The target was a thiamine-binding protein, with the sequence: MIVAQIAVVPIGTSSTSISSFVAEAIKALRRLGDVKYSLTPMGTVLEASDLDSLLRAVKACHESLFKAGAKRVYTLLLIDDRRDVERGMQDKVRSVEGKLDKQG

The starting design was a 68-residue minibinder: SSPAEELREEAEAILEEARASGDPIEIRVAMHMAGLAAFLVARGLADEYSAADLRDSYEETVRLEREQ

This is the structural model for those sequences.
Amino acid sequence: MIVAQIAVVPIGTSSTSISSFVAEAIKALRRLGDVKYSLTPMGTVLEASDLDSLLRAVKACHESLFKAGAKRVYTLLLIDDRRDVERGMQDKVRSVEGKLDKQG
Amino acid sequence: SSPAEELREEAEAILEEARASGDPIEIRVAMHMAGLAAFLVARGLADEYSAADLRDSYEETVRLEREQ
């Protein structure tokens, strides 16, 4: 389906309400519940069934920083929307991650 | 030290502590923070986020990930 990498960063803020902006974005993703997420060295990886659910998650992350007090947010989004590959590869990945998600 | 060096040093310290703990949650979050620090430096944003902020973000994110 869709795999994306997102980074949301508050810019030009004083030192207070946004020191834990990674946690704020994670909280927003958990409340929304539309996509799976993983923390990686390349950023937060999102897995979505369709573009609409992905973009809702992206908006939630981006907006969460403004709600936490940011005045300017820098967001990087890389989207890999793969429709040329059979389900077999997604089934293998889904099997592993689905087990972890159901326990969380 | 420059803001870039301070972020890199803090990210390395966090990762060293996490690896020493052996906790897979701490290691995963520490690696994420290292990637974030590198990203901030590469984009010329290192002075927008302090080393102390990076550590605070690490600690809160570990706490959050443990609550799952």
């Amino acid at each position: 389906m869709i795999v994306a990498q997102i980074a949301v960063v508050p810019i030009g803020t004083s030192s207070t309400s946004i020191s834990s902006f990674v946690a704020e974005a994670i909280k927003a993703l958990r409340r929304l519940g539309d996509v799976k997420y993983s923390l990686t060295p390349m950023g937060t990886v999102l897995e979505a069934s369709d573009l609409d659910s992905l973009l809702r998650a992206v908006k939630a992350c981006h907006e969460s920083l403004f709600k936490a007090g940011a005045k300017r947010v820098y967001t990087l989004l890389l989207i890999d929307d793969r429709r040329d590959v059979e389900r077999g590869m997604q089934d293998k990945v889904r099997s592993v991650e689905g087990k972890l998600d159901k326990q969380g | 030290s420059s803001p870039a060096e301070e972020l890199r040093e803090e990210a390395e310290a966090i990762l060293e502590e996490a690896r020493a703990s052996g906790d897979p949650i701490e290691i995963r979050v520490a690696m994420h923070m290292a990637g974030l620090a590198a990203f901030l430096v590469a984009r010329g944003l290192a002075d927008e986020y302090s080393a102390a902020d990076l550590r605070d973000s690490y600690e809160e994110t570990v706490r959050l990930e443990r609550e799952q």

The site comprised a target helix running from Phe21 to Arg30, neighbouring loops, and strands presenting Val9, Tyr37, Thr44, Tyr74 and Leu76. The binder met it with its second and third helices, their connecting loop and its C-terminus. All structures and changes in binding were computational predictions, not laboratory measurements.

The first candidate, Gln68Trp, was far inferior to the starting design by the score. The binder's terminal glutamine had rested against target Arg30 and hydrogen-bonded to Tyr37. A bulky indole may have suited this polar edge poorly, but the variant could not be placed reliably.

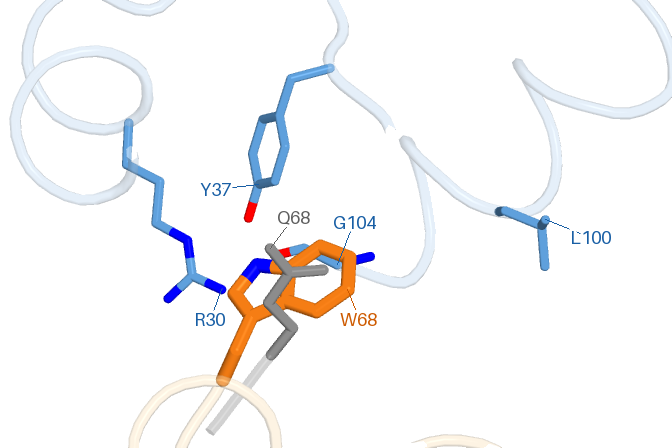
Gln68Trp overlaid on the earlier pose near target Arg30 and Tyr37, with the old side chain gray, the new orange and target residues blue. Here and below, any dashes link polar atoms that lie close in one sampled model; a bond that most other predictions lack is treated as absent in the text.

His32Tyr, in the second helix, was expected to give a stronger binder and became the working design. Both rings touched target Val22, Leu39, Gly43 and Thr44, but the hydrogen bond moved from the Thr40 backbone to Thr44. The longer phenol plausibly reached a better partner while preserving the packing.

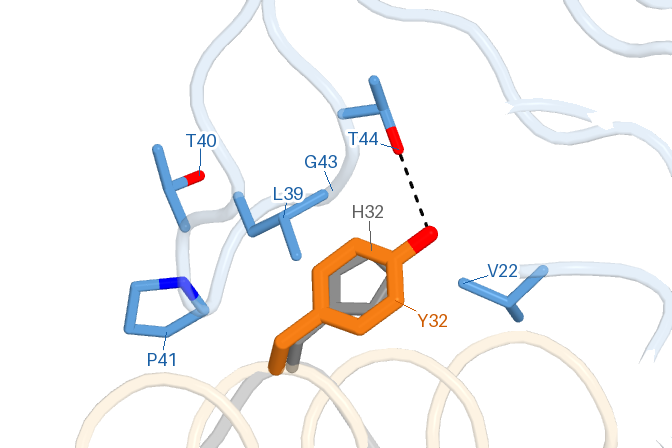
His32Tyr among target Val22, Leu39, Thr40 and Thr44.

The loop replacement Tyr49Glu scored as inferior. Tyrosine had contacted target Phe21 and bonded to the Ser19 backbone, whereas glutamate lay against Ser14. Binder Glu48 also lost its hold on target Ile11 and Gly12, suggesting that an adjacent negative charge unsettled the loop.

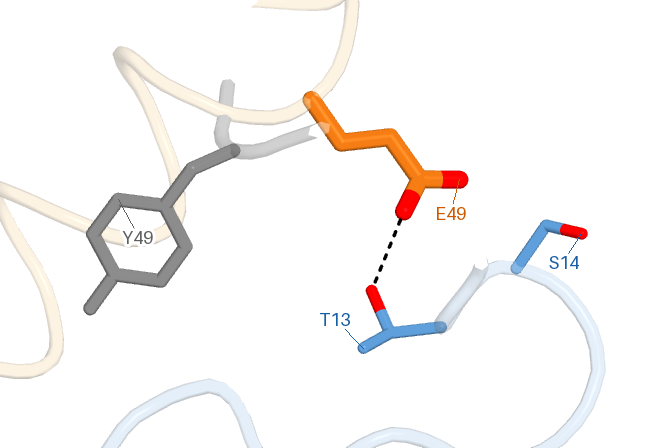
Tyr49Glu near target Thr13 and Ser14, with the old binder overlaid on the new pose.

With Gln68Leu, a much weaker binder was expected. Leucine still touched target Arg30, but binder Leu36 parted from target Phe21, and binder Glu60 lost its salt bridge to target Lys27. The local contacts did not explain so large a decline.

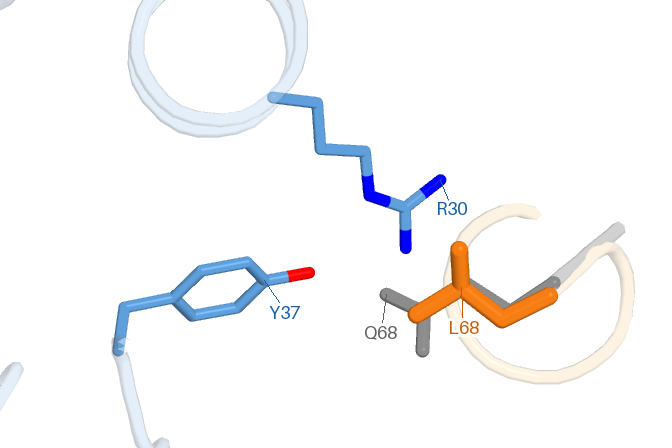
Gln68Leu beside target Arg30 and Tyr37.

Met31Glu, Leu36Phe and Thr61Val together were superior by the score, and all were carried forward. Glu31 largely gave up methionine's contact with target Pro41, while Phe36 exchanged target Phe21 for Val9 and Val22. In the third helix, Val61 settled against target Ala23 and Ile26, which threonine had only grazed. Better nonpolar packing was a likely cause, although no single replacement could be credited.

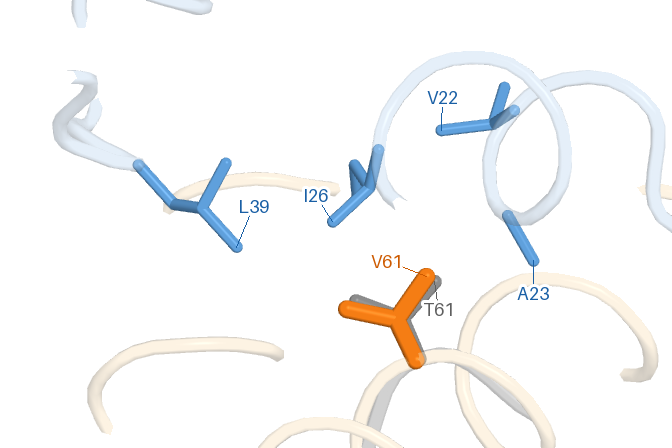
Thr61Val facing target Val22, Ala23, Ile26 and Leu39.

The candidate combining Leu40Arg, Leu64Phe and Glu65Asp scored far below this working design and had no dependable pose. Binder Leu40 had covered target Val9, and binder Leu64 had lain along the target helix. Binder Glu65 had formed a salt bridge with target Arg30 and a hydrogen bond with Tyr37. Buried charge, added bulk or a shortened acid could each have been responsible.

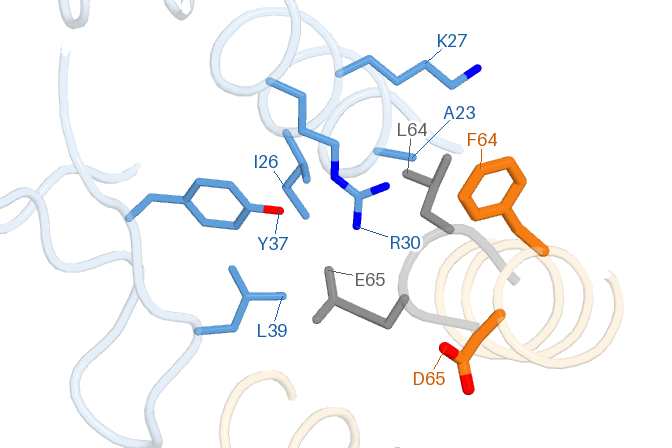
Leu64Phe and Glu65Asp overlaid on the earlier pose near target Ile26, Arg30 and Tyr37.

Phe36Trp, Arg43Phe and Tyr49Trp jointly yielded a weaker predicted binder. Trp36 traded target Val22 for Ala7, and Trp49 traded target Pro10 for Ile18. Phe43 reached target Leu76 but could not keep arginine's hydrogen bond to Tyr74. The added aromatic surface apparently did not repay the losses.

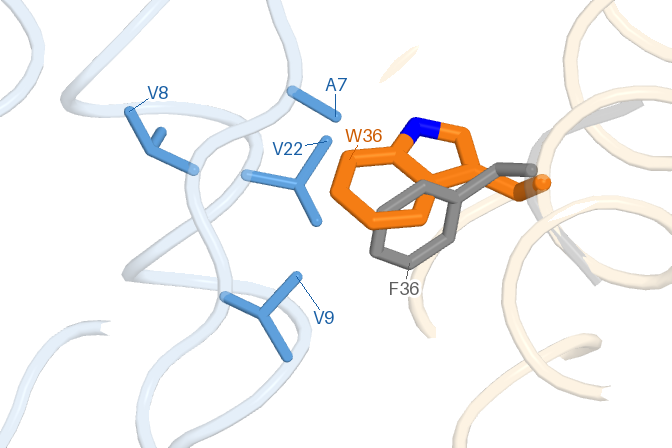
Phe36Trp beside target Ala7, Val9 and Val22.

Leu45Met left the score essentially unchanged and was not retained. Either loop residue lay against target Val9 and Tyr74, consistent with an exchange between hydrophobic side chains of similar size.

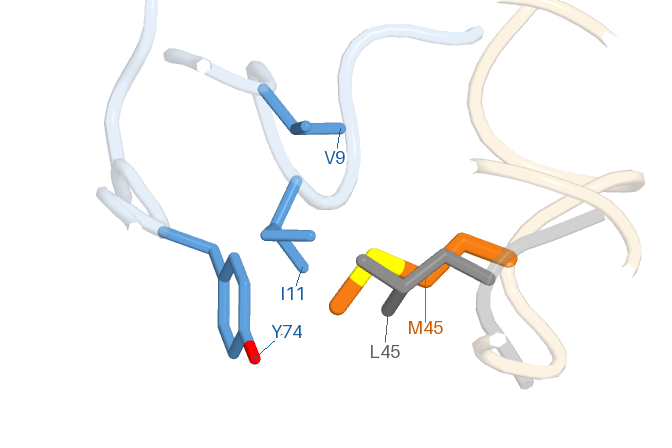
Leu45Met near target Val9, Ile11 and Tyr74.

Ser57Glu, in the third helix, was inferior by the score. Serine had bonded to the target backbone at Ser19; glutamate bonded instead at Phe21 and Val22 and touched Ser20 and Val22. Removing water from a carboxylate may have cost more than these bonds returned.

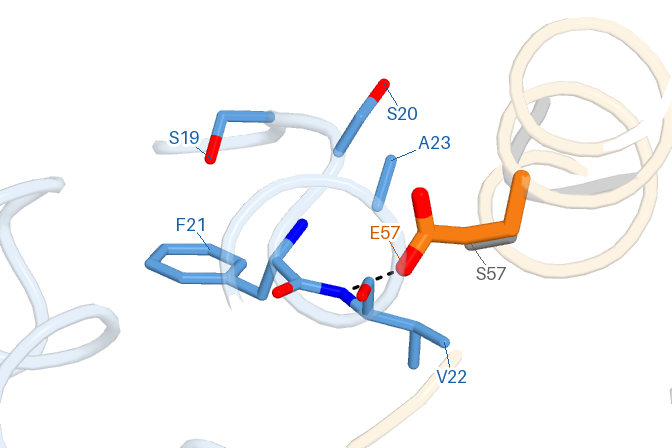
Ser57Glu alongside target Ser19 through Ala23.

A much weaker binder was expected from Tyr32Phe, Phe39Lys and Leu64Val. Phe32 lacked the hydroxyl that had bonded to target Thr44. Lys39 stayed on target Leu76 and reached the Met42 backbone but left Ala7, while Val64 withdrew from target Ala23 and Ile26. This candidate alone could not apportion the loss.

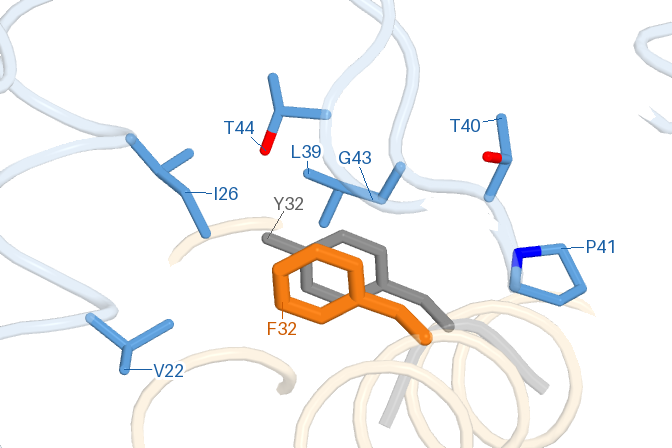
Tyr32Phe among target Val22, Leu39, Gly43 and Thr44.

Leu64Val by itself scored about level with the working design, which kept leucine. Valine maintained contact with target Lys27 and the backbone hydrogen bond to Arg30, so its lost packing against Ala23 and Ile26 seemed dispensable. The preceding decline therefore probably involved Tyr32Phe, Phe39Lys or both.

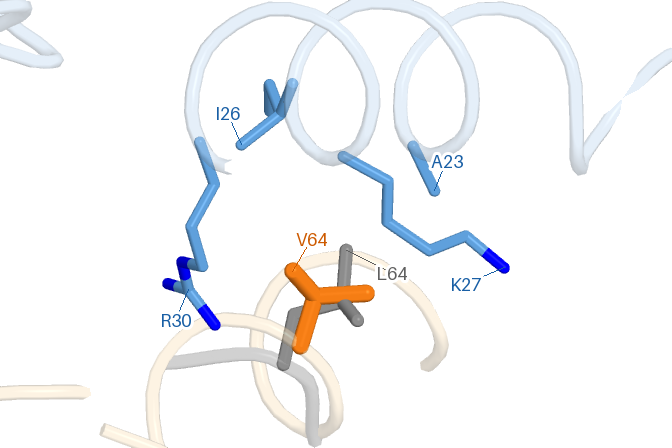
Leu64Val facing target Ala23, Ile26, Lys27 and Arg30.

The combination of Ala20Arg, Phe36Leu and Ala37Tyr was inferior by the score. Binder positions 20 and 37 had no persistent target contact before or after. Leu36 touched target Phe21 in place of Val9 and Val22, which suggested that the phenyl ring mattered, though indirect effects of the other replacements remained possible.

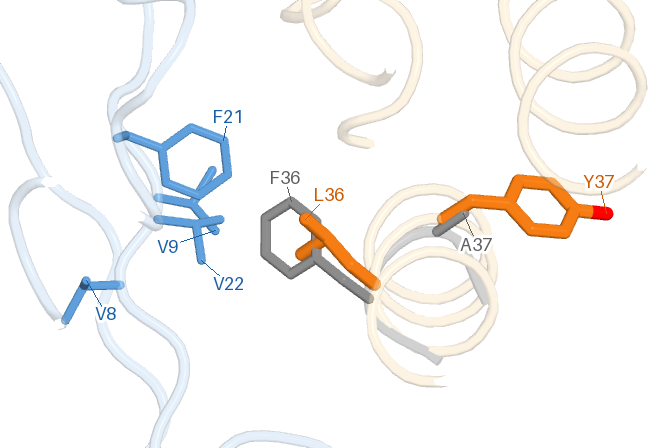
Phe36Leu and Ala37Tyr with target Val9, Phe21 and Val22.

Arg28Glu, Tyr32Met and Leu64Ile were expected to make a far weaker binder, and no reliable pose emerged. Binder Arg28 had only brushed target Leu39, and position 64 had tolerated valine. Suspicion thus fell on removing the Tyr32 ring and hydroxyl, although the charge reversal could also have contributed.

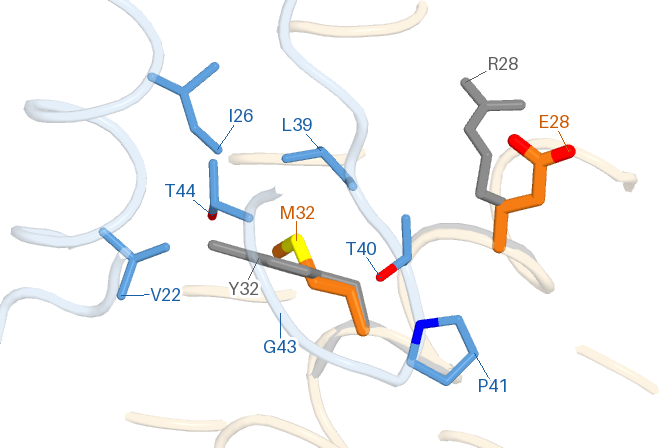
Tyr32Met and Arg28Glu overlaid on the earlier pose near target Val22, Leu39 and Thr44.

Phe39Arg, in the second helix, scored as inferior. Phenylalanine had covered target Ala7 and Leu76. Arginine kept Ala7 and bonded to the Pro41 and Met42 backbones but abandoned Leu76, and binder Leu45 left target Val9. Polar bonds seemed a poor substitute for covering this nonpolar strand surface.

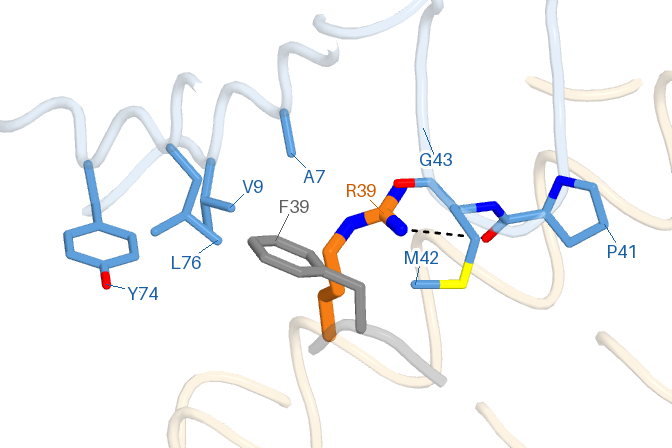
Phe39Arg among target Ala7, Pro41, Met42 and Leu76.

When Phe36Leu, Phe39Arg and Arg43Ala were combined, the candidate was far inferior by the score. Leu36 scarcely reached target Val22, Arg39 held only the target Met42 backbone, and Ala43 could not bond to target Tyr74. The decline exceeded that of Phe39Arg alone, implying a further cost from one or both accompanying replacements.

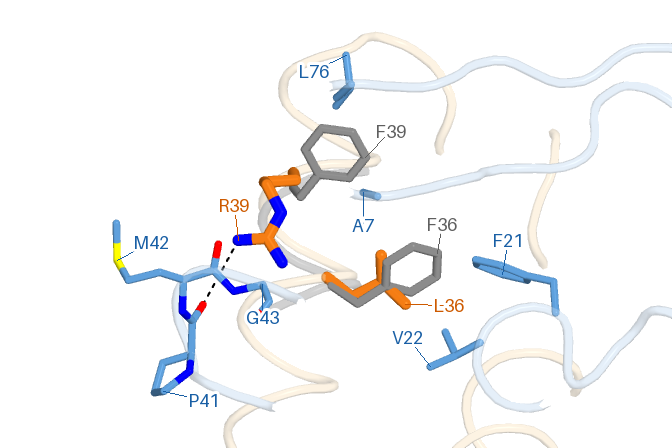
Phe39Arg and Phe36Leu near target Ala7, Val22, Met42 and Leu76.

Leu64Trp gave a much weaker predicted binder. The indole lay against target Lys27 and Arg30, without leucine's packing on Ala23 and Ile26 or its backbone hydrogen bond. Binder Tyr32 and Glu65 also lost target Thr40 and Leu39, respectively. Since valine had been tolerated, excess bulk was the likelier problem.

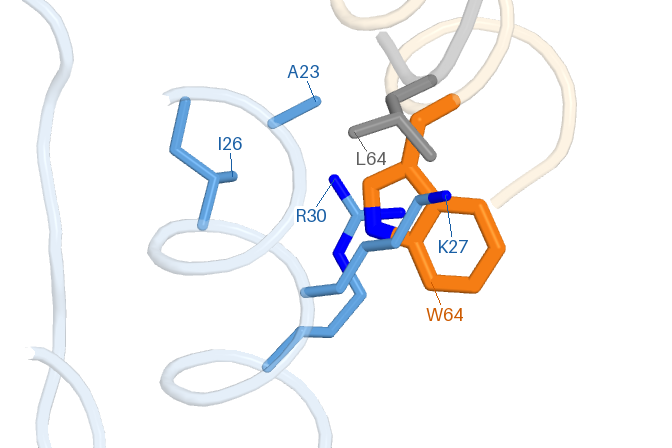
Leu64Trp beside target Ala23, Ile26, Lys27 and Arg30.

Asp53Gly made no appreciable difference to the score and was not adopted. This third-helix aspartate had only skimmed target Ser19, and glycine made no lasting contact, so there was apparently little to lose.

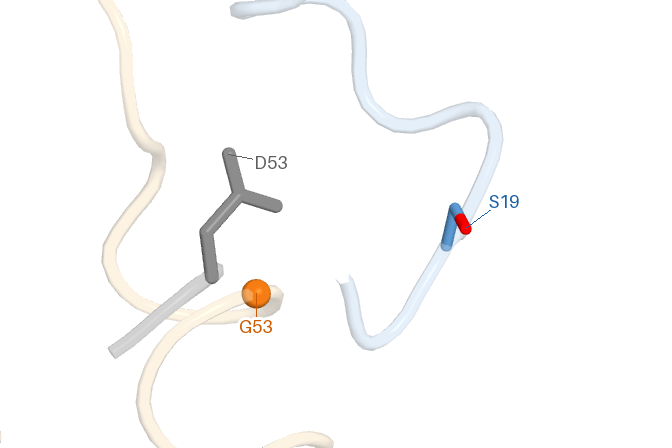
Asp53Gly near target Ser19.

Tyr49Val was expected to produce a stronger binder and was kept. In the working design, tyrosine had lain against target Pro10 and Val22; valine met Phe21 instead. Binder Phe36, Asp53 and Ser57 gained contacts with target Phe21, Ser19 and Val22, respectively. A compact nonpolar loop residue may have let both flanking helices sit closer.

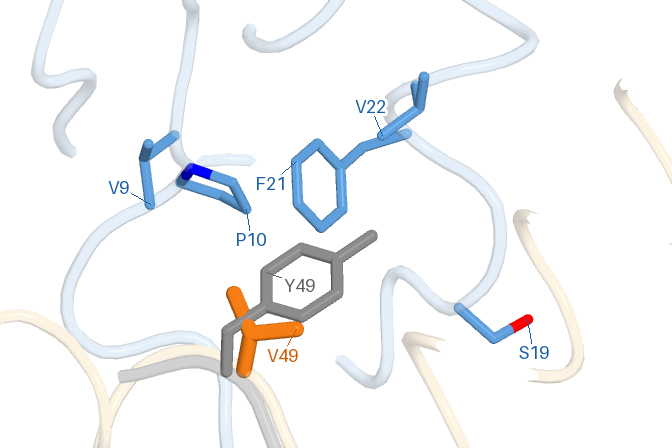
Tyr49Val among target Pro10, Ser19, Phe21 and Val22.

The best design overall carried Met31Glu, His32Tyr, Leu36Phe, Tyr49Val and Thr61Val, and was far superior to the start by the score. Its sequence was: SSPAEELREEAEAILEEARASGDPIEIRVAEYMAGFAAFLVARGLADEVSAADLRDSYEEVVRLEREQ

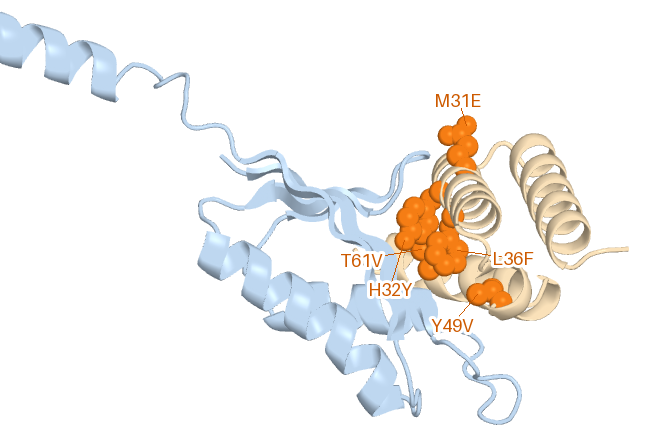
The final complex, with the target pale blue, the binder pale orange and side chains differing from the start as orange spheres.

Taken together, the predictions favored a closely fitted hydrophobic centre with polar edges. On the binder's second helix, this meant tyrosine at 32, bonded to target Thr44, and phenylalanines at 36 and 39, covering target Ala7, Val9, Phe21, Val22 and Leu76. Modest aliphatic residues suited binder positions 49, 61 and 64 along the target helix, although the choices at 36 and 61 were never tested alone. At the edges, the preferred design kept a small serine at 57, Arg43 against target Tyr74, and Glu65 and Gln68 against target Arg30 and Tyr37. Binder positions 45 and 53 allowed some latitude. The predictions argued against new charges at 39, 49 or 57, tryptophan at 64, and hydrophobic replacements for the terminal glutamine.